Interviewer: The target is large ribosomal subunit protein eL38: MLNGVLFPSPSLRLERRTSPGSHLYIKMPKQIHEIKDFLVTARRKDAKSVKIKKTKDSVKFKVRCSRYLYTLVIQDKEKADKLKQSLPPGLAVKELK

The starting antibody Fv, with each chain numbered sequentially, is: VH: EVQLVQSGAEVKKPGSSVKVSCKASGYGSSIDQIHWVRQAPGQGLEWIGEIDSFLDFDNYNQKFKDRATLTVDKSTSTAYMELSSLRSEDTAVYYCARVNRKLPKDVAFQIWGQGTLVTVSS VL: DIQMTQSPSSVSASVGDRVTITCKASQGISIFLAWYQQKPGKSPKLLIYAGGNLHSGVPSRFSDSGSGTDFTLTISSLQPEDFATYFCQQALGAPFTFGGGTKVEIK

Predicted starting complex, target first:
Amino acid sequence: MLNGVLFPSPSLRLERRTSPGSHLYIKMPKQIHEIKDFLVTARRKDAKSVKIKKTKDSVKFKVRCSRYLYTLVIQDKEKADKLKQSLPPGLAVKELK
Amino acid sequence: EVQLVQSGAEVKKPGSSVKVSCKASGYGSSIDQIHWVRQAPGQGLEWIGEIDSFLDFDNYNQKFKDRATLTVDKSTSTAYMELSSLRSEDTAVYYCARVNRKLPKDVAFQIWGQGTLVTVSS
Amino acid sequence: DIQMTQSPSSVSASVGDRVTITCKASQGISIFLAWYQQKPGKSPKLLIYAGGNLHSGVPSRFSDSGSGTDFTLTISSLQPEDFATYFCQQALGAPFTFGGGTKVEIK
Repeated sequence: MLNGVLFPSPSLRLERRTSPGSHLYIKMPKQIHEIKDFLVTARRKDAKSVKIKKTKDSVKFKVRCSRYLYTLVIQDKEKADKLKQSLPPGLAVKELK
Repeated sequence: EVQLVQSGAEVKKPGSSVKVSCKASGYGSSIDQIHWVRQAPGQGLEWIGEIDSFLDFDNYNQKFKDRATLTVDKSTSTAYMELSSLRSEDTAVYYCARVNRKLPKDVAFQIWGQGTLVTVSS
Repeated sequence: DIQMTQSPSSVSASVGDRVTITCKASQGISIFLAWYQQKPGKSPKLLIYAGGNLHSGVPSRFSDSGSGTDFTLTISSLQPEDFATYFCQQALGAPFTFGGGTKVEIK
């Protein structure tokens, strides 16, 4: 029971998107907590791209793999800059505003 | 300009270990990330591994994974490579090397130590 | 692991000659190839990094071409200081691997 809610809604995680090129994976993010584990994930054969978004307090790295979008959040901007330089050279990297 | 200065040559017996040091010096020097490469006499170059002590990341060539240990002492700006269970085929010049910080994602070694000869003989 | 096959293993040449060294990768490495020069008793020196870029201070007589698996280092007019051993290296991913080397000798 969720807080006595009269209209329990389906979890947003149950919603799926279907389109040409299939976007099912976008709805299932996974959080990675260690830089080493993120680099291992980014080196996987099924890693396709990395998106980097800077905020006031952190930098988010998101690696798109076949099934999941893996996210690492780094608060230390100097570490984030170093991590960007350490990504595999063949992996597409896009910096977002 | 950053320079990498390595420890002196060593003669070792089979079965022992060697620990080679690599000290970074010069303006703006940092020992956070170092690669190790060796060259047997008259042979090509072989990558041993890398360590990034700022990101807490290391990565080894599978050939050396069970015998090589890379460490960094930030307080002295010194990196170390230890190779255990030495054999005669480990006789080589061992280099530390650093990538160019201006080359995004490209692992080309711009700065090399002078090399440390390790001779393993009975 | 990506194997790097370098040829020839040696070449005898005279000052002024054009020297060509080839390097083949066992898998596609895009543009991520580096070239090094090494003289006896010395550390390798970086000549060229990914995309055919000359490292600072390297003379323009050095160039490379290629992408994918097949790469060529060219010395357009060999000089006395160019007699050395040359290595290619794939810079795409660990383990970073090197060609076997090409010794350029005086004829």

Where do they meet?

Designer: At a mostly helical site. One target stretch supplies I35, K36, L39 and R43, and another supplies E78, K79, K82, L83, Q85 and S86, followed by a loop with P89 and G90. Hydrophobic side chains thus lie among positive charges. All structures and binding outcomes here are computational estimates, and none has been measured.

Interviewer: The first round changes R to Q at heavy position 101, in CDR-H3. The arginine sits near the like charge of target K82. What happens?

Designer: Predicted binding is about the same, so the starting design remains the parent, the best so far on which each variant is built. The glutamine only grazes target Q85. Any repulsion from the arginine apparently costs little.

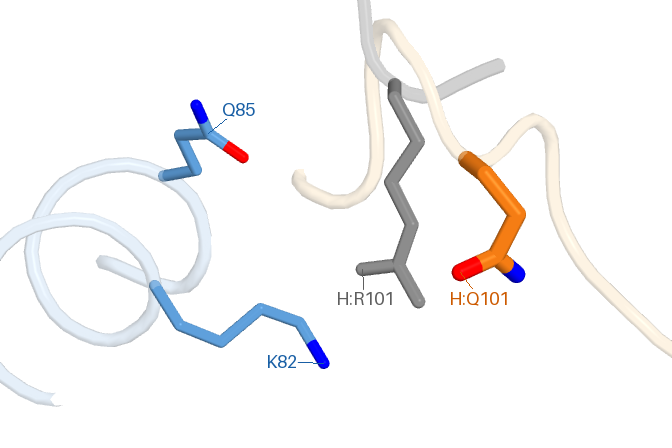
R to Q at heavy position 101, with the old side chain gray, the new one orange and target K82 and Q85 blue. The close-ups each come from a single predicted structure, whose polar contacts are dashed; the text counts only contacts that most of the models share.

Interviewer: What about N to S at heavy position 59, in CDR-H2, where the asparagine hardly reaches target R43?

Designer: That is a far better predicted binder and becomes the parent. The serine hydrogen-bonds to R43. Its small hydroxyl side chain may fit beside the arginine more easily than the amide does in this setting.

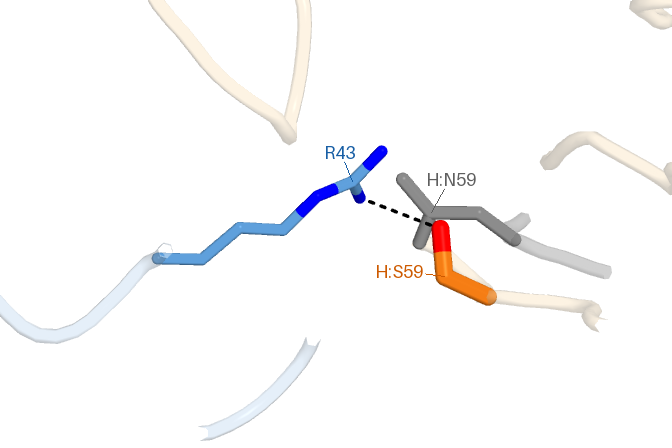
N to S at heavy position 59, beside target R43.

Interviewer: And D to G at heavy position 56, which only brushes target K36?

Designer: It is expected to reduce affinity, so the aspartate stays. Glycine has the same marginal contact, which leaves the result unexplained. Added loop flexibility is one possibility.

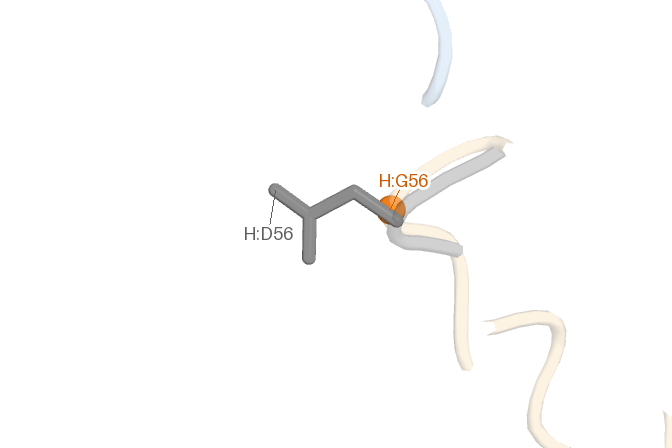
D to G at heavy position 56, with no target residue near enough to draw.

Interviewer: Heavy D52 forms a salt bridge with target K82. How does D to I at position 52 fare?

Designer: The modelled interface improves, and the substitution is carried forward. Isoleucine rests against K82, while heavy D32 takes over the salt bridge. Heavy D56 also pairs with target K36, though heavy S59 loses its hydrogen bond. Lysine has a long hydrocarbon stem beneath its charge, so a hydrophobic partner plus a separate acid may suit it well.

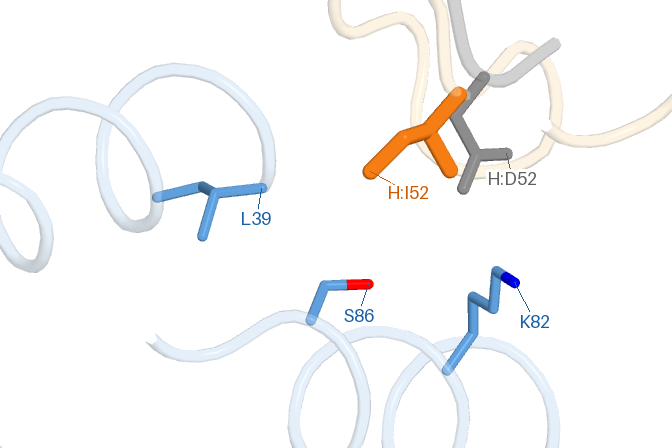
D to I at heavy position 52, among target L39, K82 and S86.

Interviewer: Heavy L55 lies against target I35, K79, K82 and L83. What does L to M at position 55 do?

Designer: The variant is predicted to bind far more weakly and is dropped. Methionine keeps I35 and L83 and reaches target S86, but leaves both lysines. Heavy Q33 also loses a hydrogen bond to K82. Leucine's branched shape probably matters as well as its hydrophobicity.

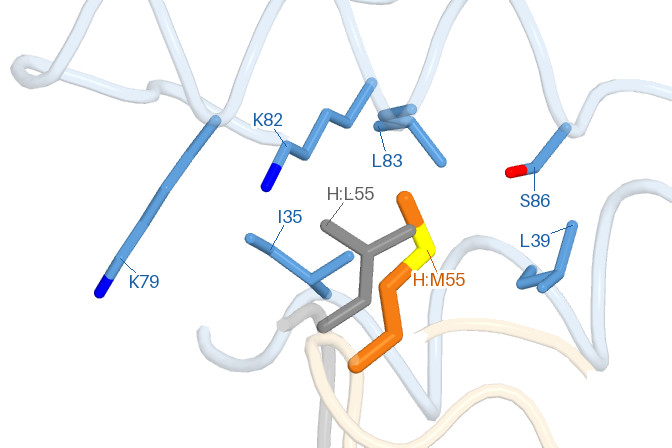
L to M at heavy position 55, among target I35, K79, K82, L83 and S86.

Interviewer: The next round combines F to E at heavy position 54, L to I at heavy 55, S to E at heavy 59 and F to L at light 32. Beforehand, heavy F54 contacts target E78, K79 and K82, heavy L55 occupies its patch, heavy S59 skims target R43, and light F32 meets target P89. The result?

Designer: The modelled interface deteriorates sharply, and the parent stands. Heavy E59 gains a salt bridge to R43 and light L32 keeps P89, but heavy I55 loses target L83 and heavy E54 approaches the like charge of E78. Repulsion and poorer packing are plausible causes, though no substitution can be singled out.

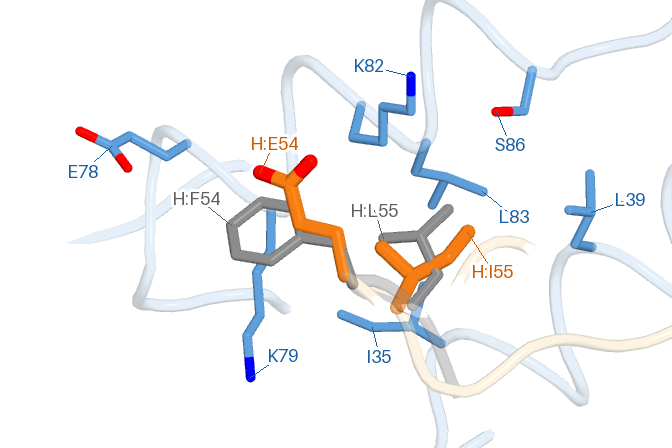
L to I at heavy position 55 and F to E at heavy position 54, near target I35, E78, K79, K82 and L83.

Interviewer: What about just F to Y at heavy position 54, on the ring touching target E78, K79 and K82?

Designer: It is a much poorer predicted binder, so it is not kept. Tyrosine retains only K82, which loses its polar bonds to heavy D32 and Q33. The extra hydroxyl may be hard to accommodate, disturbing the arrangement around that lysine.

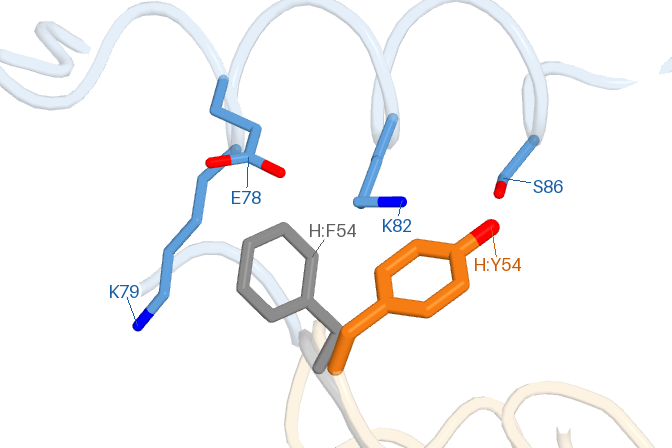
F to Y at heavy position 54, with target E78, K79, K82 and S86.

Interviewer: And L to W at heavy position 55, where leucine meets target I35, K79, K82 and L83?

Designer: That is predicted to be very harmful, and leucine stays. Tryptophan keeps those partners, adds target L39 and hydrogen-bonds to target S86. However, the antibody shifts, and heavy Q33, F54 and F57 lose contacts with target K82, E78 and K36, respectively. The large ring seems to fit at its neighbours' expense.

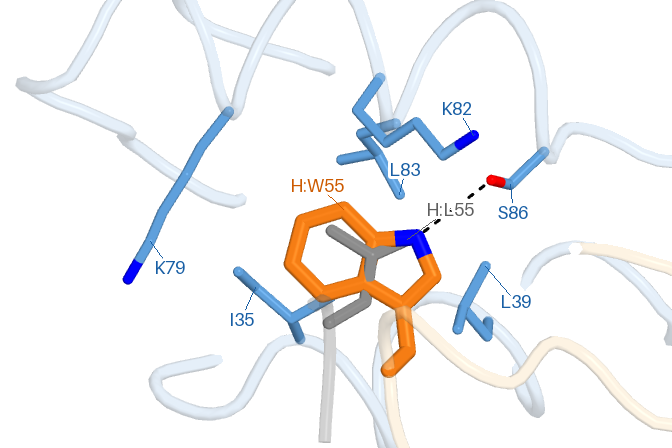
L to W at heavy position 55, among target I35, L39, K79, K82, L83 and S86.

Interviewer: Next come Q to W at heavy position 33, L to V at heavy 55, K to W at heavy 105 and A to Y at light 94. On the target, the glutamine bonds to K82, the leucine covers its patch, the lysine touches P89 and the alanine grazes R43. How do they fare together?

Designer: They are expected to reduce affinity greatly, and all are discarded. Light Y94 packs against R43 and hydrogen-bonds to it, and heavy W105 keeps P89. But heavy W33 trades the K82 bond for contact with target S86, and heavy V55 reaches only target I35. A looser hold around K82 may be responsible, though the effects cannot be separated.

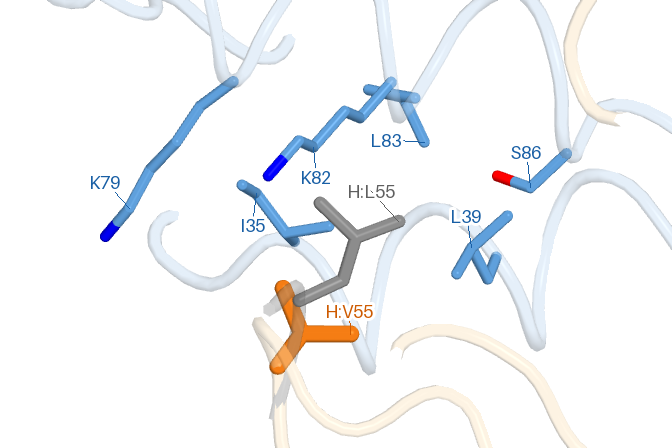
L to V at heavy position 55, with target I35, K79, K82 and L83.

Interviewer: Another round has F to L at heavy position 54, L to S at heavy 103, G to E at light 93 and A to P at light 94. The phenylalanine contacts target E78, K79 and K82, the alanine skims target R43, and the others have no stable contact. What follows?

Designer: This variant is predicted to bind more tightly and becomes the parent. Heavy L54 keeps the ring's partners, heavy S103 makes no lasting contact, and light E93 and P94 only brush target K45 and R43. Elsewhere, heavy S59 regains its R43 bond, heavy R101 bonds to the backbone of target L87, and heavy K105 leaves target P89. The loops may settle more favorably, but the credit belongs to the set.

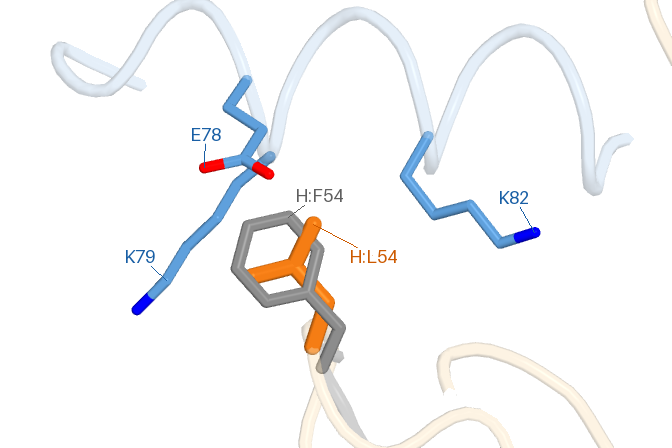
F to L at heavy position 54, beside target E78, K79 and K82.

Interviewer: With heavy S59 bonded to target R43, what does the reversal, S to N at position 59, do?

Designer: It is predicted to be harmless but no help, so serine stays. Asparagine scarcely reaches R43. Serine's earlier advantage therefore seems to depend on its surroundings, and the hydrogen bond alone cannot explain it.

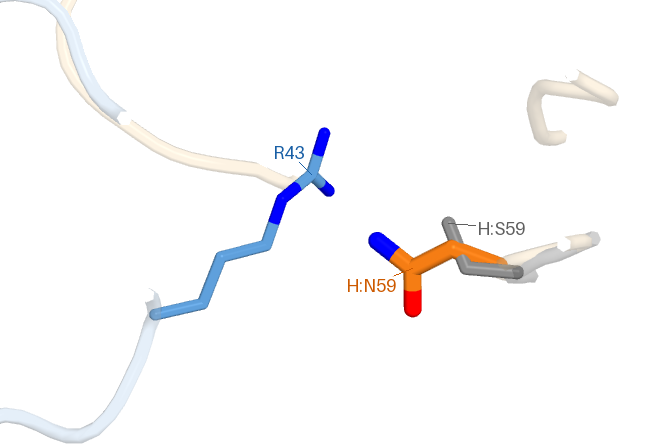
S to N at heavy position 59, beside target R43.

Interviewer: Now take L to P at heavy position 54, D to E at heavy 58, F to Y at light 32 and L to M at light 92. Heavy L54 touches target E78, K79 and K82, and heavy D58 has no consistent partner. Light F32 rests on target P89 and G90, which light L92 grazes. What changes?

Designer: The modelled interface holds about level, and the parent is retained. Heavy P54 keeps only K82, while light Y32 contacts P89 and hydrogen-bonds to its backbone. The other two remain peripheral. Gains may offset losses, or each may matter little.

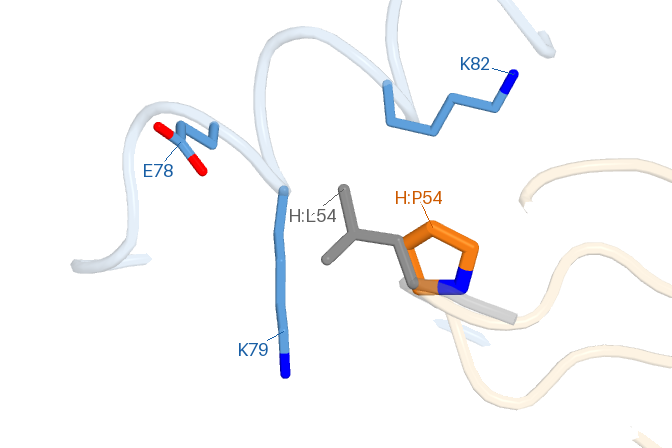
L to P at heavy position 54, with target E78, K79 and K82.

Interviewer: Heavy R101 now bonds to the backbone of target Q85 and L87 and lies against S86. What about R to L at position 101?

Designer: Expected affinity hardly moves, and arginine stays. Leucine makes no stable contact, while heavy K105 replaces heavy V107 against target P89. As with glutamine earlier, the arginine appears dispensable.

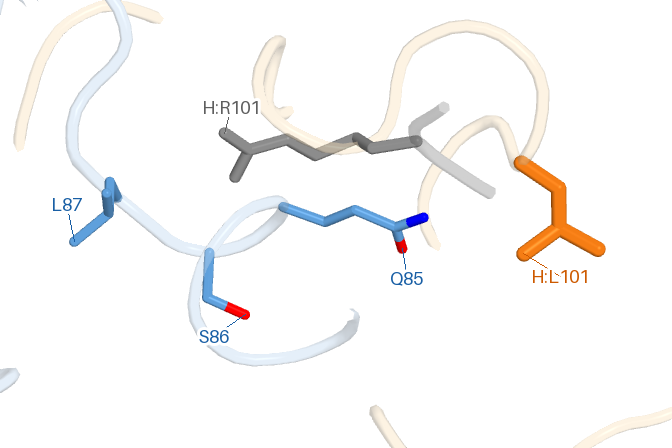
R to L at heavy position 101, near target Q85, S86 and L87.

Interviewer: And E to Y at heavy position 50, where glutamate forms a salt bridge with target R43?

Designer: That gives a poorer predicted binder, which is set aside. Tyrosine makes only glancing contact, heavy F57 and S59 lose their hold on R43, and heavy Q33 loses its bond to target K82. The acid probably helps position the arginine for its other partners.

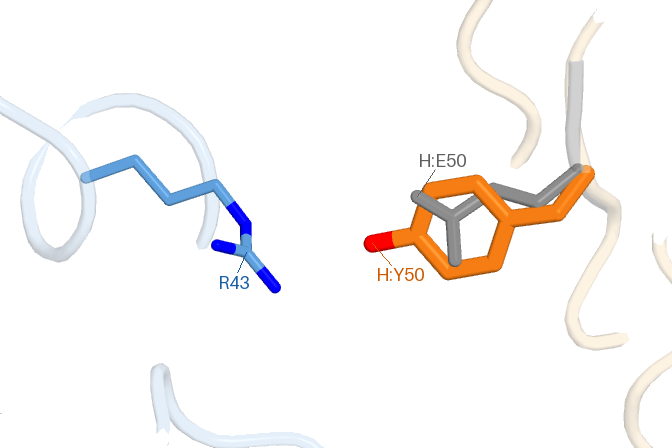
E to Y at heavy position 50, beside target R43.

Interviewer: Heavy D56 has a salt bridge to target K36. How does D to S at position 56 compare?

Designer: It is predicted to bind about as well, leaving the parent unchanged. Serine hardly touches K36, so that bridge seems to add little. This also suggests that glycine's penalty involves the backbone more than the missing charge.

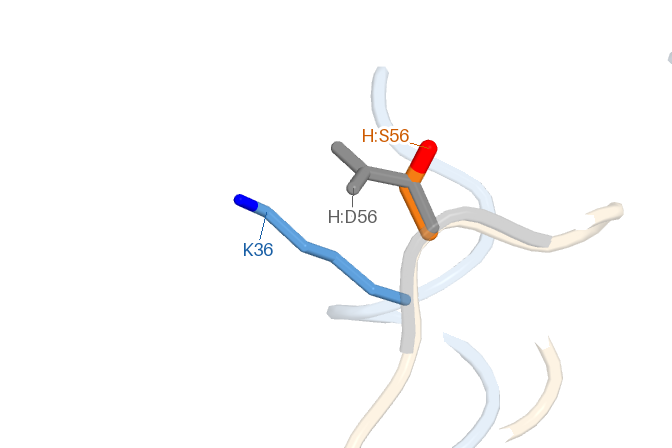
D to S at heavy position 56, beside target K36.

Interviewer: What about I to F at heavy position 52, where isoleucine leans on target K82?

Designer: The modelled interface deteriorates, so isoleucine stays. Phenylalanine contacts target L39 and S86 instead, while heavy Q33 loses its K82 bond and heavy L55 leaves target K79. The ring is probably too bulky for this space.

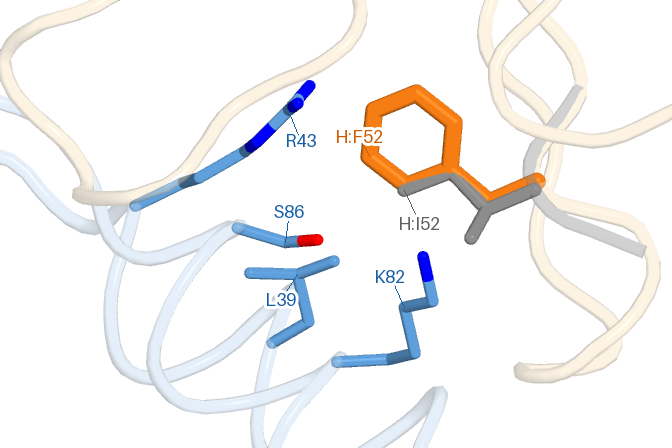
I to F at heavy position 52, among target L39, R43, K82 and S86.

Interviewer: Which design comes out best overall?

Designer: The one carrying heavy I52, L54, S59 and S103 with light E93 and P94. It is a far better predicted binder than the start, and its interface is modelled with confidence. Its sequence is: VH: EVQLVQSGAEVKKPGSSVKVSCKASGYGSSIDQIHWVRQAPGQGLEWIGEIISLLDFDSYNQKFKDRATLTVDKSTSTAYMELSSLRSEDTAVYYCARVNRKSPKDVAFQIWGQGTLVTVSS VL: DIQMTQSPSSVSASVGDRVTITCKASQGISIFLAWYQQKPGKSPKLLIYAGGNLHSGVPSRFSDSGSGTDFTLTISSLQPEDFATYFCQQALEPPFTFGGGTKVEIK

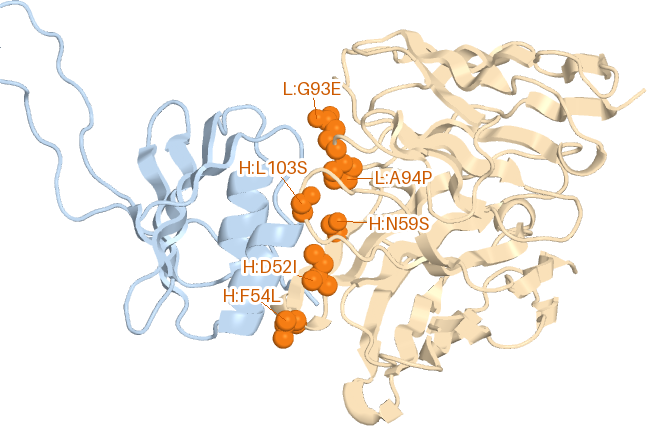
The whole final complex, with the target pale blue, the binder pale orange and side chains that differ from the start as orange spheres.

Interviewer: So what does this target want from a binder?

Designer: The predictions favor closely fitted hydrophobic side chains in CDR-H2: heavy I52 against target K82, heavy L55 among target I35, K79, K82 and L83, and leucine or phenylalanine at heavy 54. They also favor an acid at heavy 50, facing target R43. Around this core, heavy D32 and Q33 offer K82 polar partners, heavy F57 covers target K36, L39 and R43, and light F32 and CDR-H3 meet target P89, although no round isolates those contributions.

Heavy 56 tolerates serine, heavy 101 tolerates glutamine or leucine, and serine's benefit at heavy 59 depends on context. On the heavy chain, the predictions argue against tyrosine at 50 or 54, phenylalanine at 52, glycine at 56 and replacing the leucine at 55. Above all, they disfavor gaining contacts at the cost of the arrangement around target K82.